# Redesigning a nanobody against an Lrp/AsnC family regulator

The target is an Lrp/AsnC family transcriptional regulator from an Anaerolineae bacterium.

Target sequence: MAVKAYILVEVAIGRVAQVTQRIRELPNVIAADAVAGPYDVIAVVQAENAEEVGRLVMEKIHTISGVNYTLTCVAVSA

Starting nanobody, numbered sequentially along the chain: QVQLVESGGGLVQAGGSLRLSCAASESLSSFNTMGWFRQAPGPEREFVATIKISAGSTYYRNSVKGRFTISRDNAKNTVYLQMNNMKPEDTAVYYCAANRVPAGLYEGDWDYWGQGTQVTVSS

Structure prediction before any mutation:
């Protein structure tokens, strides 16, 4: 069963547009938007399990130049 | 109207290889994402592999990672699934799918589907 997660991304000054576009190009990313608020980008991802979400964040998102910090929110049934 | 036509299915011995093709009736660049799903006897189609058409980035179901490769040929408007080291568990009807916006791993999120092609792996 697939898992959906929201990745909240803090980005270095001046890098928000580049980071947003790079995130949109990643596999498993179904949306990414630059936002106003305490974070700079919010991405929506899907993966087979939560461990794979963590791997995507560590291997593909944190490796983008300009990404300072991420917070992963795994979607749950409400 | 969009048409996706799969070909290349058939019978293969365990450990063997097959290559599936999915020919689209329009330029692949009109799609954001294409992919392969499969359905064994039972409830739902499961994702196998996806590719973002512009970026070329790919994602695989864990059980096929390292054995299957999705690729695209924009000049031929075709997406491929190379299936190597096939196992009896890979036996299913394989479906090509496409979407004009980003799509995830759930079959219900995809707008365009092929007719399916049977793949049978004998032991």
């Amino acid at each position: 069963m697939a898992v959906k997660a929201y990745i909240l991304v803090e980005v270095a000054i001046g890098r928000v547009a580049q980071v947003t576009q790079r995130i949109r190009e990643l596999p498993n990313v179904i949306a990414a938007d630059a936002v106003a608020g305490p974070y700079d980008v919010i991405a929506v991802v899907q993966a087979e399990n939560a461990e794979e979400v963590g791997r995507l964040v560590m291997e593909k998102i944190h490796t983008i130049s300009g990404v300072n910090y991420t917070l992963t929110c795994v979607a749950v049934s409400a | 109207q969009v048409q996706l036509v799969e070909s290349g299915g058939g019978l293969v011995q365990a450990g063997g290889s097959l290559r599936l093709s999915c020919a689209a009736s329009e330029s692949l660049s009109s799609f954001n994402t294409m992919g392969w799903f499969r359905q064994a006897p039972g409830p739902e189609r499961e994702f196998v592999a996806t590719i973002k058409i512009s970026a070329g980035s790919t994602y695989y179901r864990n059980s096929v990672k390292g054995r299957f490769t999705i690729s695209r040929d924009n000049a031929k408007n075709t997406v491929y699934l190379q299936m190597n080291n096939m196992k009896p568990e890979d036996t299913a009807v394989y479906y090509c799918a496409a979407n004009r916006v980003p799509a995830g791993l759930y079959e219900g999120d995809w707008d365009y589907w092929g007719q399916g092609t049977q793949v049978t792996v004998s032991s």

Every structure and binding outcome here is a computational prediction, and none comes from an assay.

## 1. Position 105

Is changing the binder's L to F at position 105 a gain, a loss or a wash?

Prediction: A loss against the starting design, which stays our reference.

In the binder's CDR3 loop, L105 rests against target A2, Q46 and A47, and its backbone hydrogen-bonds to Q46. F105 keeps all this and reaches target E48, while binder Y59 picks up target P27. The added contacts don't explain the loss, though a rigid ring may fit less comfortably here.

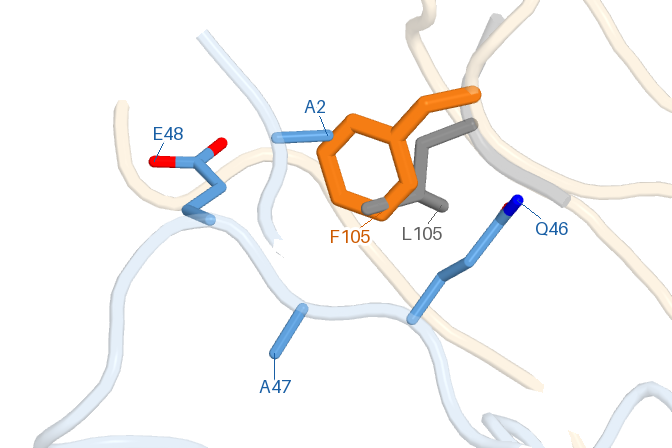
L to F at position 105, with the old side chain gray, the new one orange, and target A2, Q46, A47 and E48 blue. Throughout, dashed lines are the polar contacts of just the one model drawn; the text follows the consensus of the predictions, so the two can differ.

## 2. Positions 52 and 106

Better, worse or a tie: K to S at position 52 with Y to G at position 106?

Prediction: Far worse.

In the reference, K52 in CDR2 hydrogen-bonds to the target backbone at R24 and V29, while Y106 in CDR3 lies against target A2 and Q46. The new design cannot be placed reliably on the target. Both replacements probably lack the reach for those contacts.

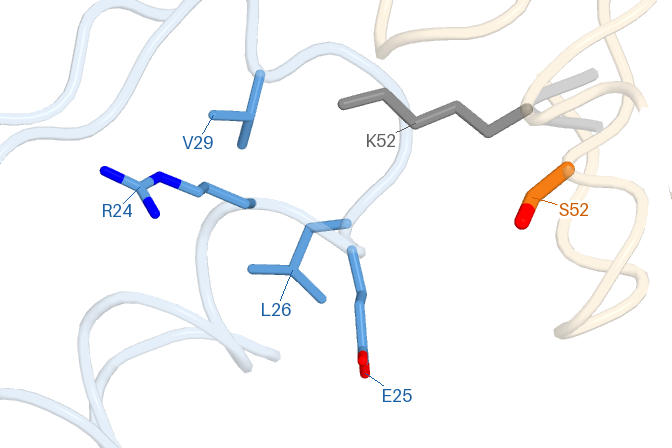
K to S at position 52, beside target R24, E25, L26 and V29.

## 3. Position 105

We need a binder at least as good as the reference. Does L to I at position 105 clear that bar?

Prediction: Yes, and it surpasses it, becoming the new reference.

I105 touches the same target residues as leucine did. Elsewhere, binder D109 gains a hydrogen bond to target Q46, and binder Y106 loses its bond to the backbone of target A2. Isoleucine branches closer to the backbone, which may settle the loop more favorably.

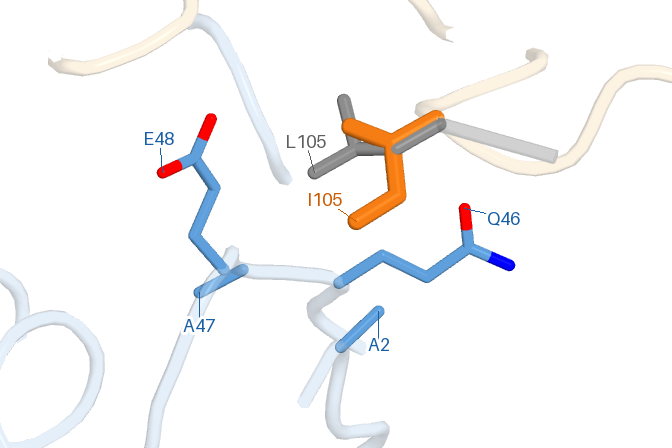
L to I at position 105, with target A2, Q46, A47 and E48.

## 4. Positions 104 and 106

Will G to A at position 104 plus Y to F at position 106 let the binder engage the target more strongly?

Prediction: Yes, more strongly. Both changes carry forward.

G104 only grazes the target, whereas A104 sets a methyl group against target Q46. F106 keeps the ring's contacts with target A2 and Q46. Binder I105 trades target A2 for E48, and target E52 gains packing from binder Y59 but loses a hydrogen bond from binder N62. Snugger nonpolar packing may help, though neither change can take the credit alone.

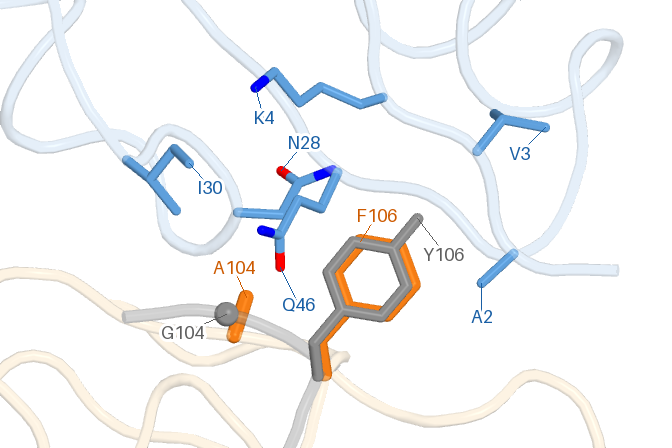
G to A at position 104 and Y to F at position 106, near target A2, I30 and Q46.

## 5. Positions 58 and 59

A quick check on T to R at position 58 with Y to L at position 59: gain, loss or wash?

Prediction: A large gain. Both changes join the reference.

R58, like the threonine before it, merely brushes target P27. L59 keeps tyrosine's packing against target P27 and N28 but gives up its contacts with E52. Over in CDR3, F106 adds contact with target V3 and a backbone hydrogen bond to Q46. The smaller leucine may let the whole binder seat better, although R58 could also contribute.

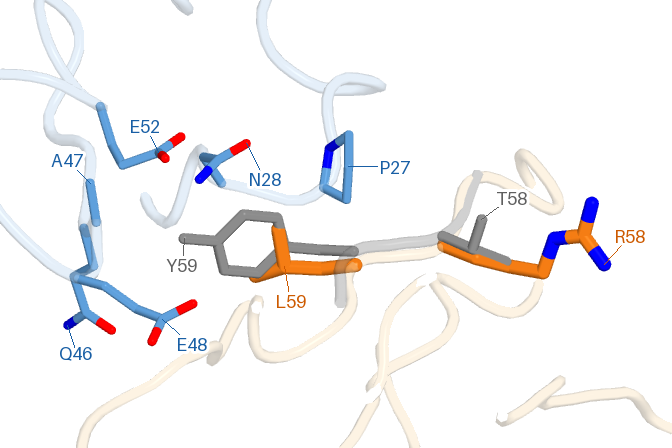
T to R at position 58 and Y to L at position 59, near target P27, N28 and E52.

## 6. Positions 55 and 59

Is A to L at position 55 with L to G at position 59 better, worse or a tie?

Prediction: Much worse.

The reference sets A55 against target E25, and L59 against target P27 and N28. No dependable bound structure emerges for this design. Glycine removes a packing side chain and leucine may crowd position 55, so either could be responsible.

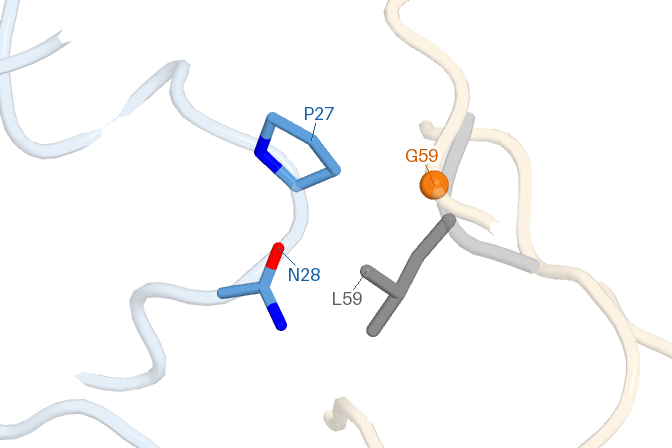
L to G at position 59, beside target P27 and N28.

## 7. Positions 57 and 59

Does S to G at position 57 with L to I at position 59 at least match the reference?

Prediction: No, it falls far short.

S57 hydrogen-bonds to the backbone of target E25 and leans on P27. Glycine loses the bond and most of that packing. I59 still meets target P27 and N28, while binder I105 shifts from target E48 to A2. The missing hydroxyl is one plausible cause, and isoleucine's shape is another.

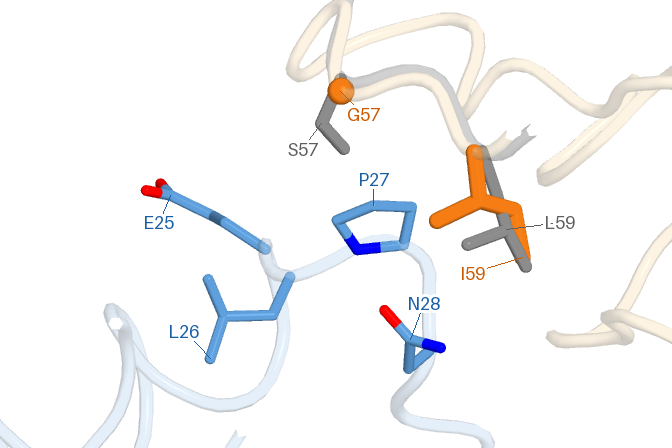
S to G at position 57 and L to I at position 59, along target E25 through N28.

## 8. Position 106

Will F to Y at position 106 strengthen the binder's hold?

Prediction: No, it binds about as strongly. The reference keeps F106.

Tyrosine adds hydrogen bonds to the target backbone at A2 and K4 but loses contact with V3. A hydroxyl must shed water to make such bonds, which may cancel their benefit.

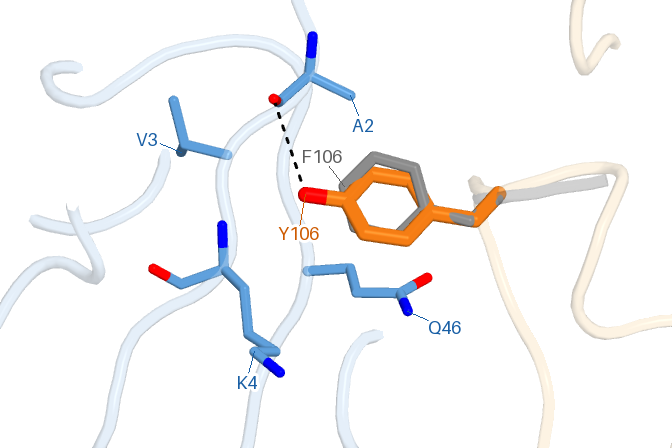
F to Y at position 106, with target A2, V3, K4 and Q46.

## 9. Positions 59 and 106

Gain, loss or wash for L to I at position 59 with F to Y at position 106?

Prediction: A large loss.

Y106 hydrogen-bonds to the backbone of target K4, and I59 holds target P27 but lets go of N28. Binder I105 again moves from target E48 to A2. Since tyrosine alone is a wash in design 8, the loss points to I59. Leucine and isoleucine are the same size, so this spot apparently cares where the side chain branches.

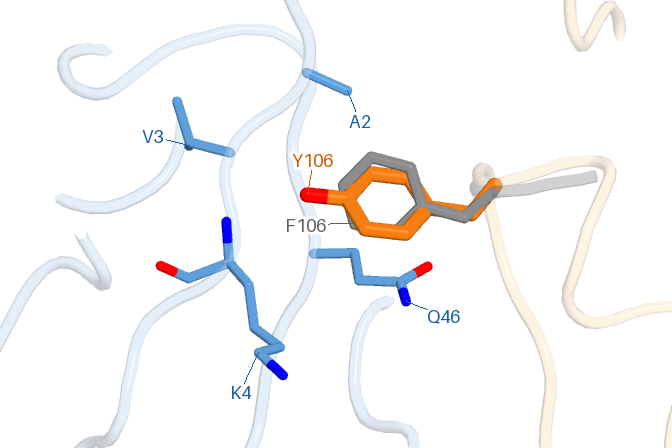
F to Y at position 106, beside target A2, V3, K4 and Q46.

## 10. Positions 55 and 59

Which tag fits A to G at position 55 with L to I at position 59: better, worse or tie?

Prediction: Worse, by a wide margin.

G55 loses alanine's contact with target E25, and binder K52 loses its bonds to the target backbone at R24 and L26. I59 still touches target P27 and N28, yet design 9 makes it a suspect. Glycine may also loosen CDR2.

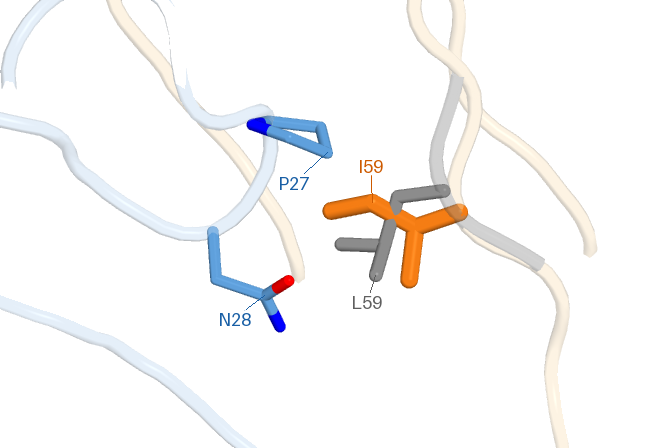
L to I at position 59, with target P27 and N28.

## 11. Positions 104 and 105

Is a design with A to F at position 104 and I to S at position 105 at least as good as the reference?

Prediction: No, it is far behind.

In the reference, A104 sits against target Q46, and I105 covers target Q46, A47 and E48. The new design's placement is uncertain. Phenylalanine may be too bulky for alanine's spot, and serine too small and polar to replace isoleucine.

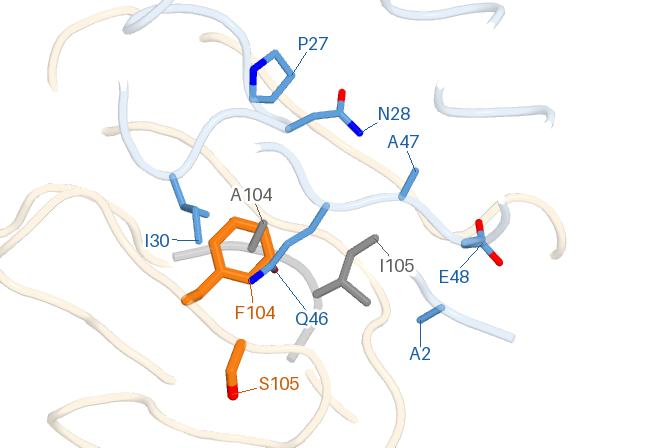
A to F at position 104 and I to S at position 105, overlaid on the reference pose near target Q46, A47 and E48.

## 12. Positions 52 and 106

Will K to W at position 52 with F to S at position 106 make binding stronger?

Prediction: No, much weaker.

K52 donates hydrogen bonds to the target backbone at R24, L26 and V29. Tryptophan lies against target P27 and N28 but keeps only the V29 bond. S106 hydrogen-bonds to target Q46 while giving up the ring's packing, and binder L59, A104 and I105 each lose contact too. Either change could drive the drop.

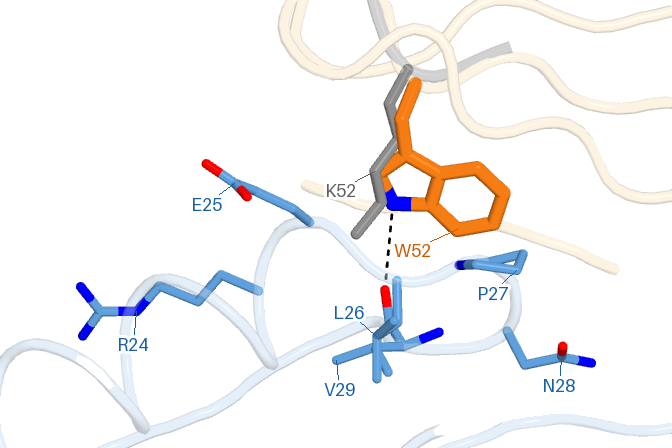
K to W at position 52, along target R24 through V29.

## 13. Position 57

Does S to R at position 57 come out as a gain, a loss or a wash?

Prediction: A large loss.

Arginine forms a salt bridge with target E25, but loses serine's bond to that residue's backbone and brings its positive charge near target R22. Binder K52 also loses hold of target L26. Repulsion and the disturbed lysine probably outweigh the salt bridge.

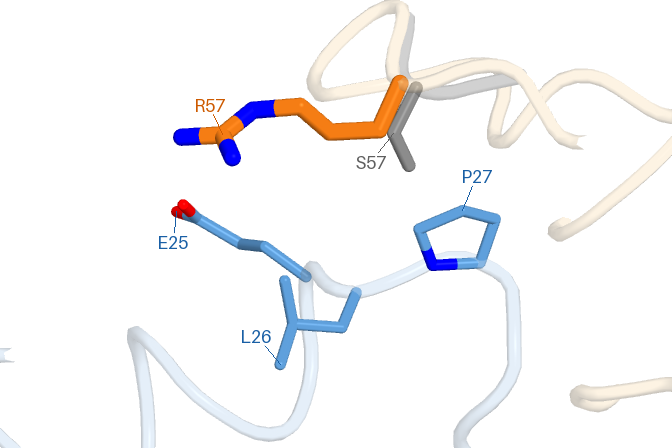
S to R at position 57, with target E25, L26 and P27.

## 14. Positions 52 and 57

How does K to A at position 52 with S to F at position 57 rate: better, worse or tied?

Prediction: Far worse.

A52 makes no lasting contact, and F57 rests on target E25 without serine's hydrogen bond. Binder A55, A104 and I105 also lose packing. Neither changed position now bonds to the target backbone, a likely reason for the decline.

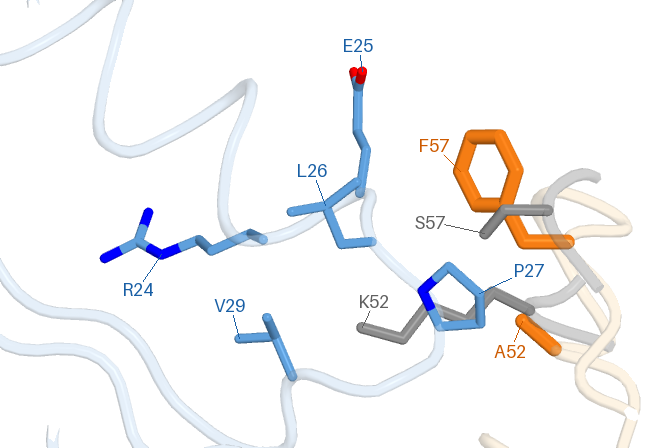
K to A at position 52 and S to F at position 57, near target R24, E25, P27 and V29.

## 15. Positions 52 and 106

Can K to Y at position 52 with F to K at position 106 meet the bar the reference sets?

Prediction: No, it misses by a long way.

Y52 bonds to the target backbone at P27 and V29, leaving R24 and L26 behind. K106 still lies along target A2 and Q46 but misses V3, and binder A104 comes away from target Q46. A neutral hydroxyl may be a poor substitute for lysine's charged tip, though the lost ring at 106 could matter too.

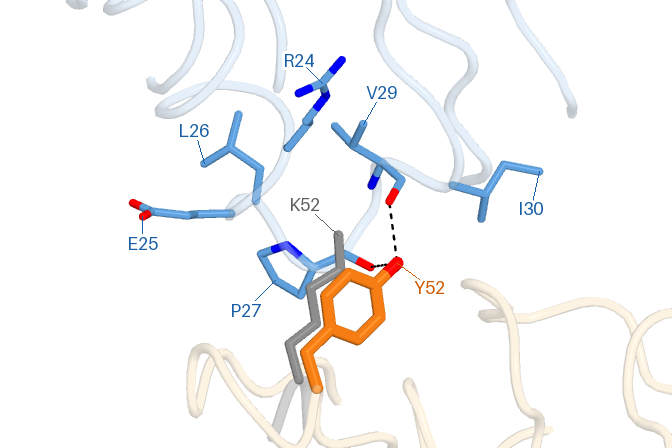
K to Y at position 52, near target R24, L26, P27 and V29.

## 16. Positions 102 and 105

Will P to V at position 102 with I to H at position 105 give a tighter grip on the target?

Prediction: No, a far weaker one.

In the reference, P102 contacts target I30, and I105 spans target Q46 to E48. The new complex is too uncertain to read contacts from. Losing proline may relax CDR3, and histidine's polar ring may fit poorly where isoleucine sits.

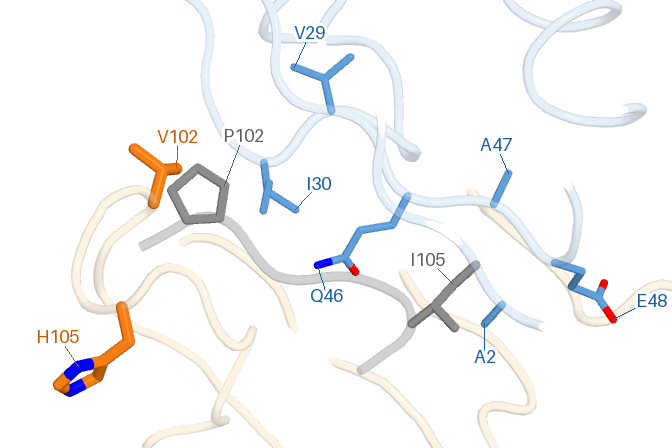
P to V at position 102 and I to H at position 105, overlaid on the reference pose near target I30, Q46 and E48.

## 17. Positions 59 and 109

Take L to A at position 59 with D to G at position 109: gain, loss or wash?

Prediction: A large loss.

These changes remove the leucine that covers target P27 and N28 and the carboxylate that hydrogen-bonds to target Q46. No trustworthy binding arrangement is found, and the two effects cannot be separated.

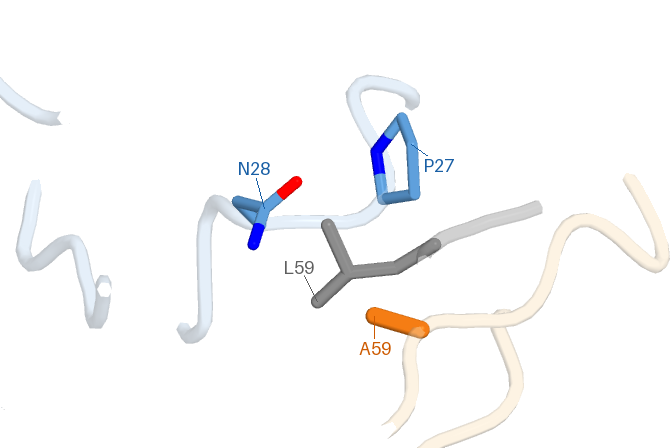
L to A at position 59, beside target P27 and N28.

## What this target wants

The best design overall is design 5, predicted to be far better than the start. It carries T to R at position 58, Y to L at 59, G to A at 104, L to I at 105 and Y to F at 106.

Final sequence: QVQLVESGGGLVQAGGSLRLSCAASESLSSFNTMGWFRQAPGPEREFVATIKISAGSRLYRNSVKGRFTISRDNAKNTVYLQMNNMKPEDTAVYYCAANRVPAAIFEGDWDYWGQGTQVTVSS

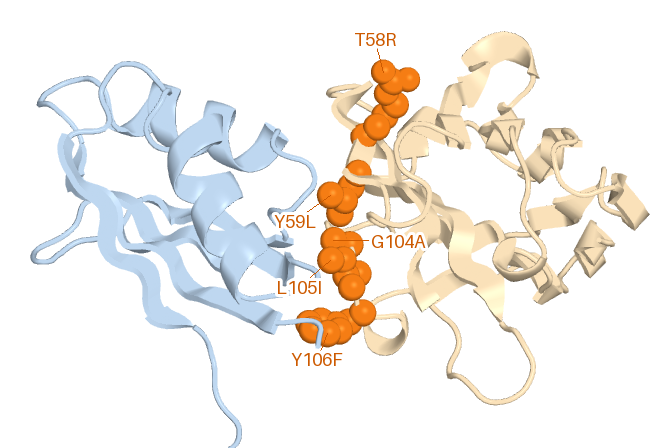
The final complex, with the target pale blue, the binder pale orange and side chains that differ from the start as orange spheres.

In CDR2, the predictions favor side chains that donate hydrogen bonds to the target's exposed backbone: K52 for target R24, L26 and V29, and a small S57 for target E25. They also favor A55 against target E25 and leucine over target P27 and N28. From the framework, N62 bonds to target E48 and E52.

In CDR3, they favor nonpolar packing around target Q46: a small A104, isoleucine over leucine or phenylalanine at 105, and an aromatic ring at 106, where F and Y do about equally well. Binder P102 against target I30 and binder D109 bonded to target Q46 complete the patch.

The predictions argue most directly against arginine at 57, isoleucine at 59 and phenylalanine at 105. Every design that replaces K52 or trims a contacting side chain to glycine also fares far worse, although those changes always come paired with another. An extra contact or salt bridge does not by itself improve predicted binding, and shape and backbone hydrogen bonding appear to matter more.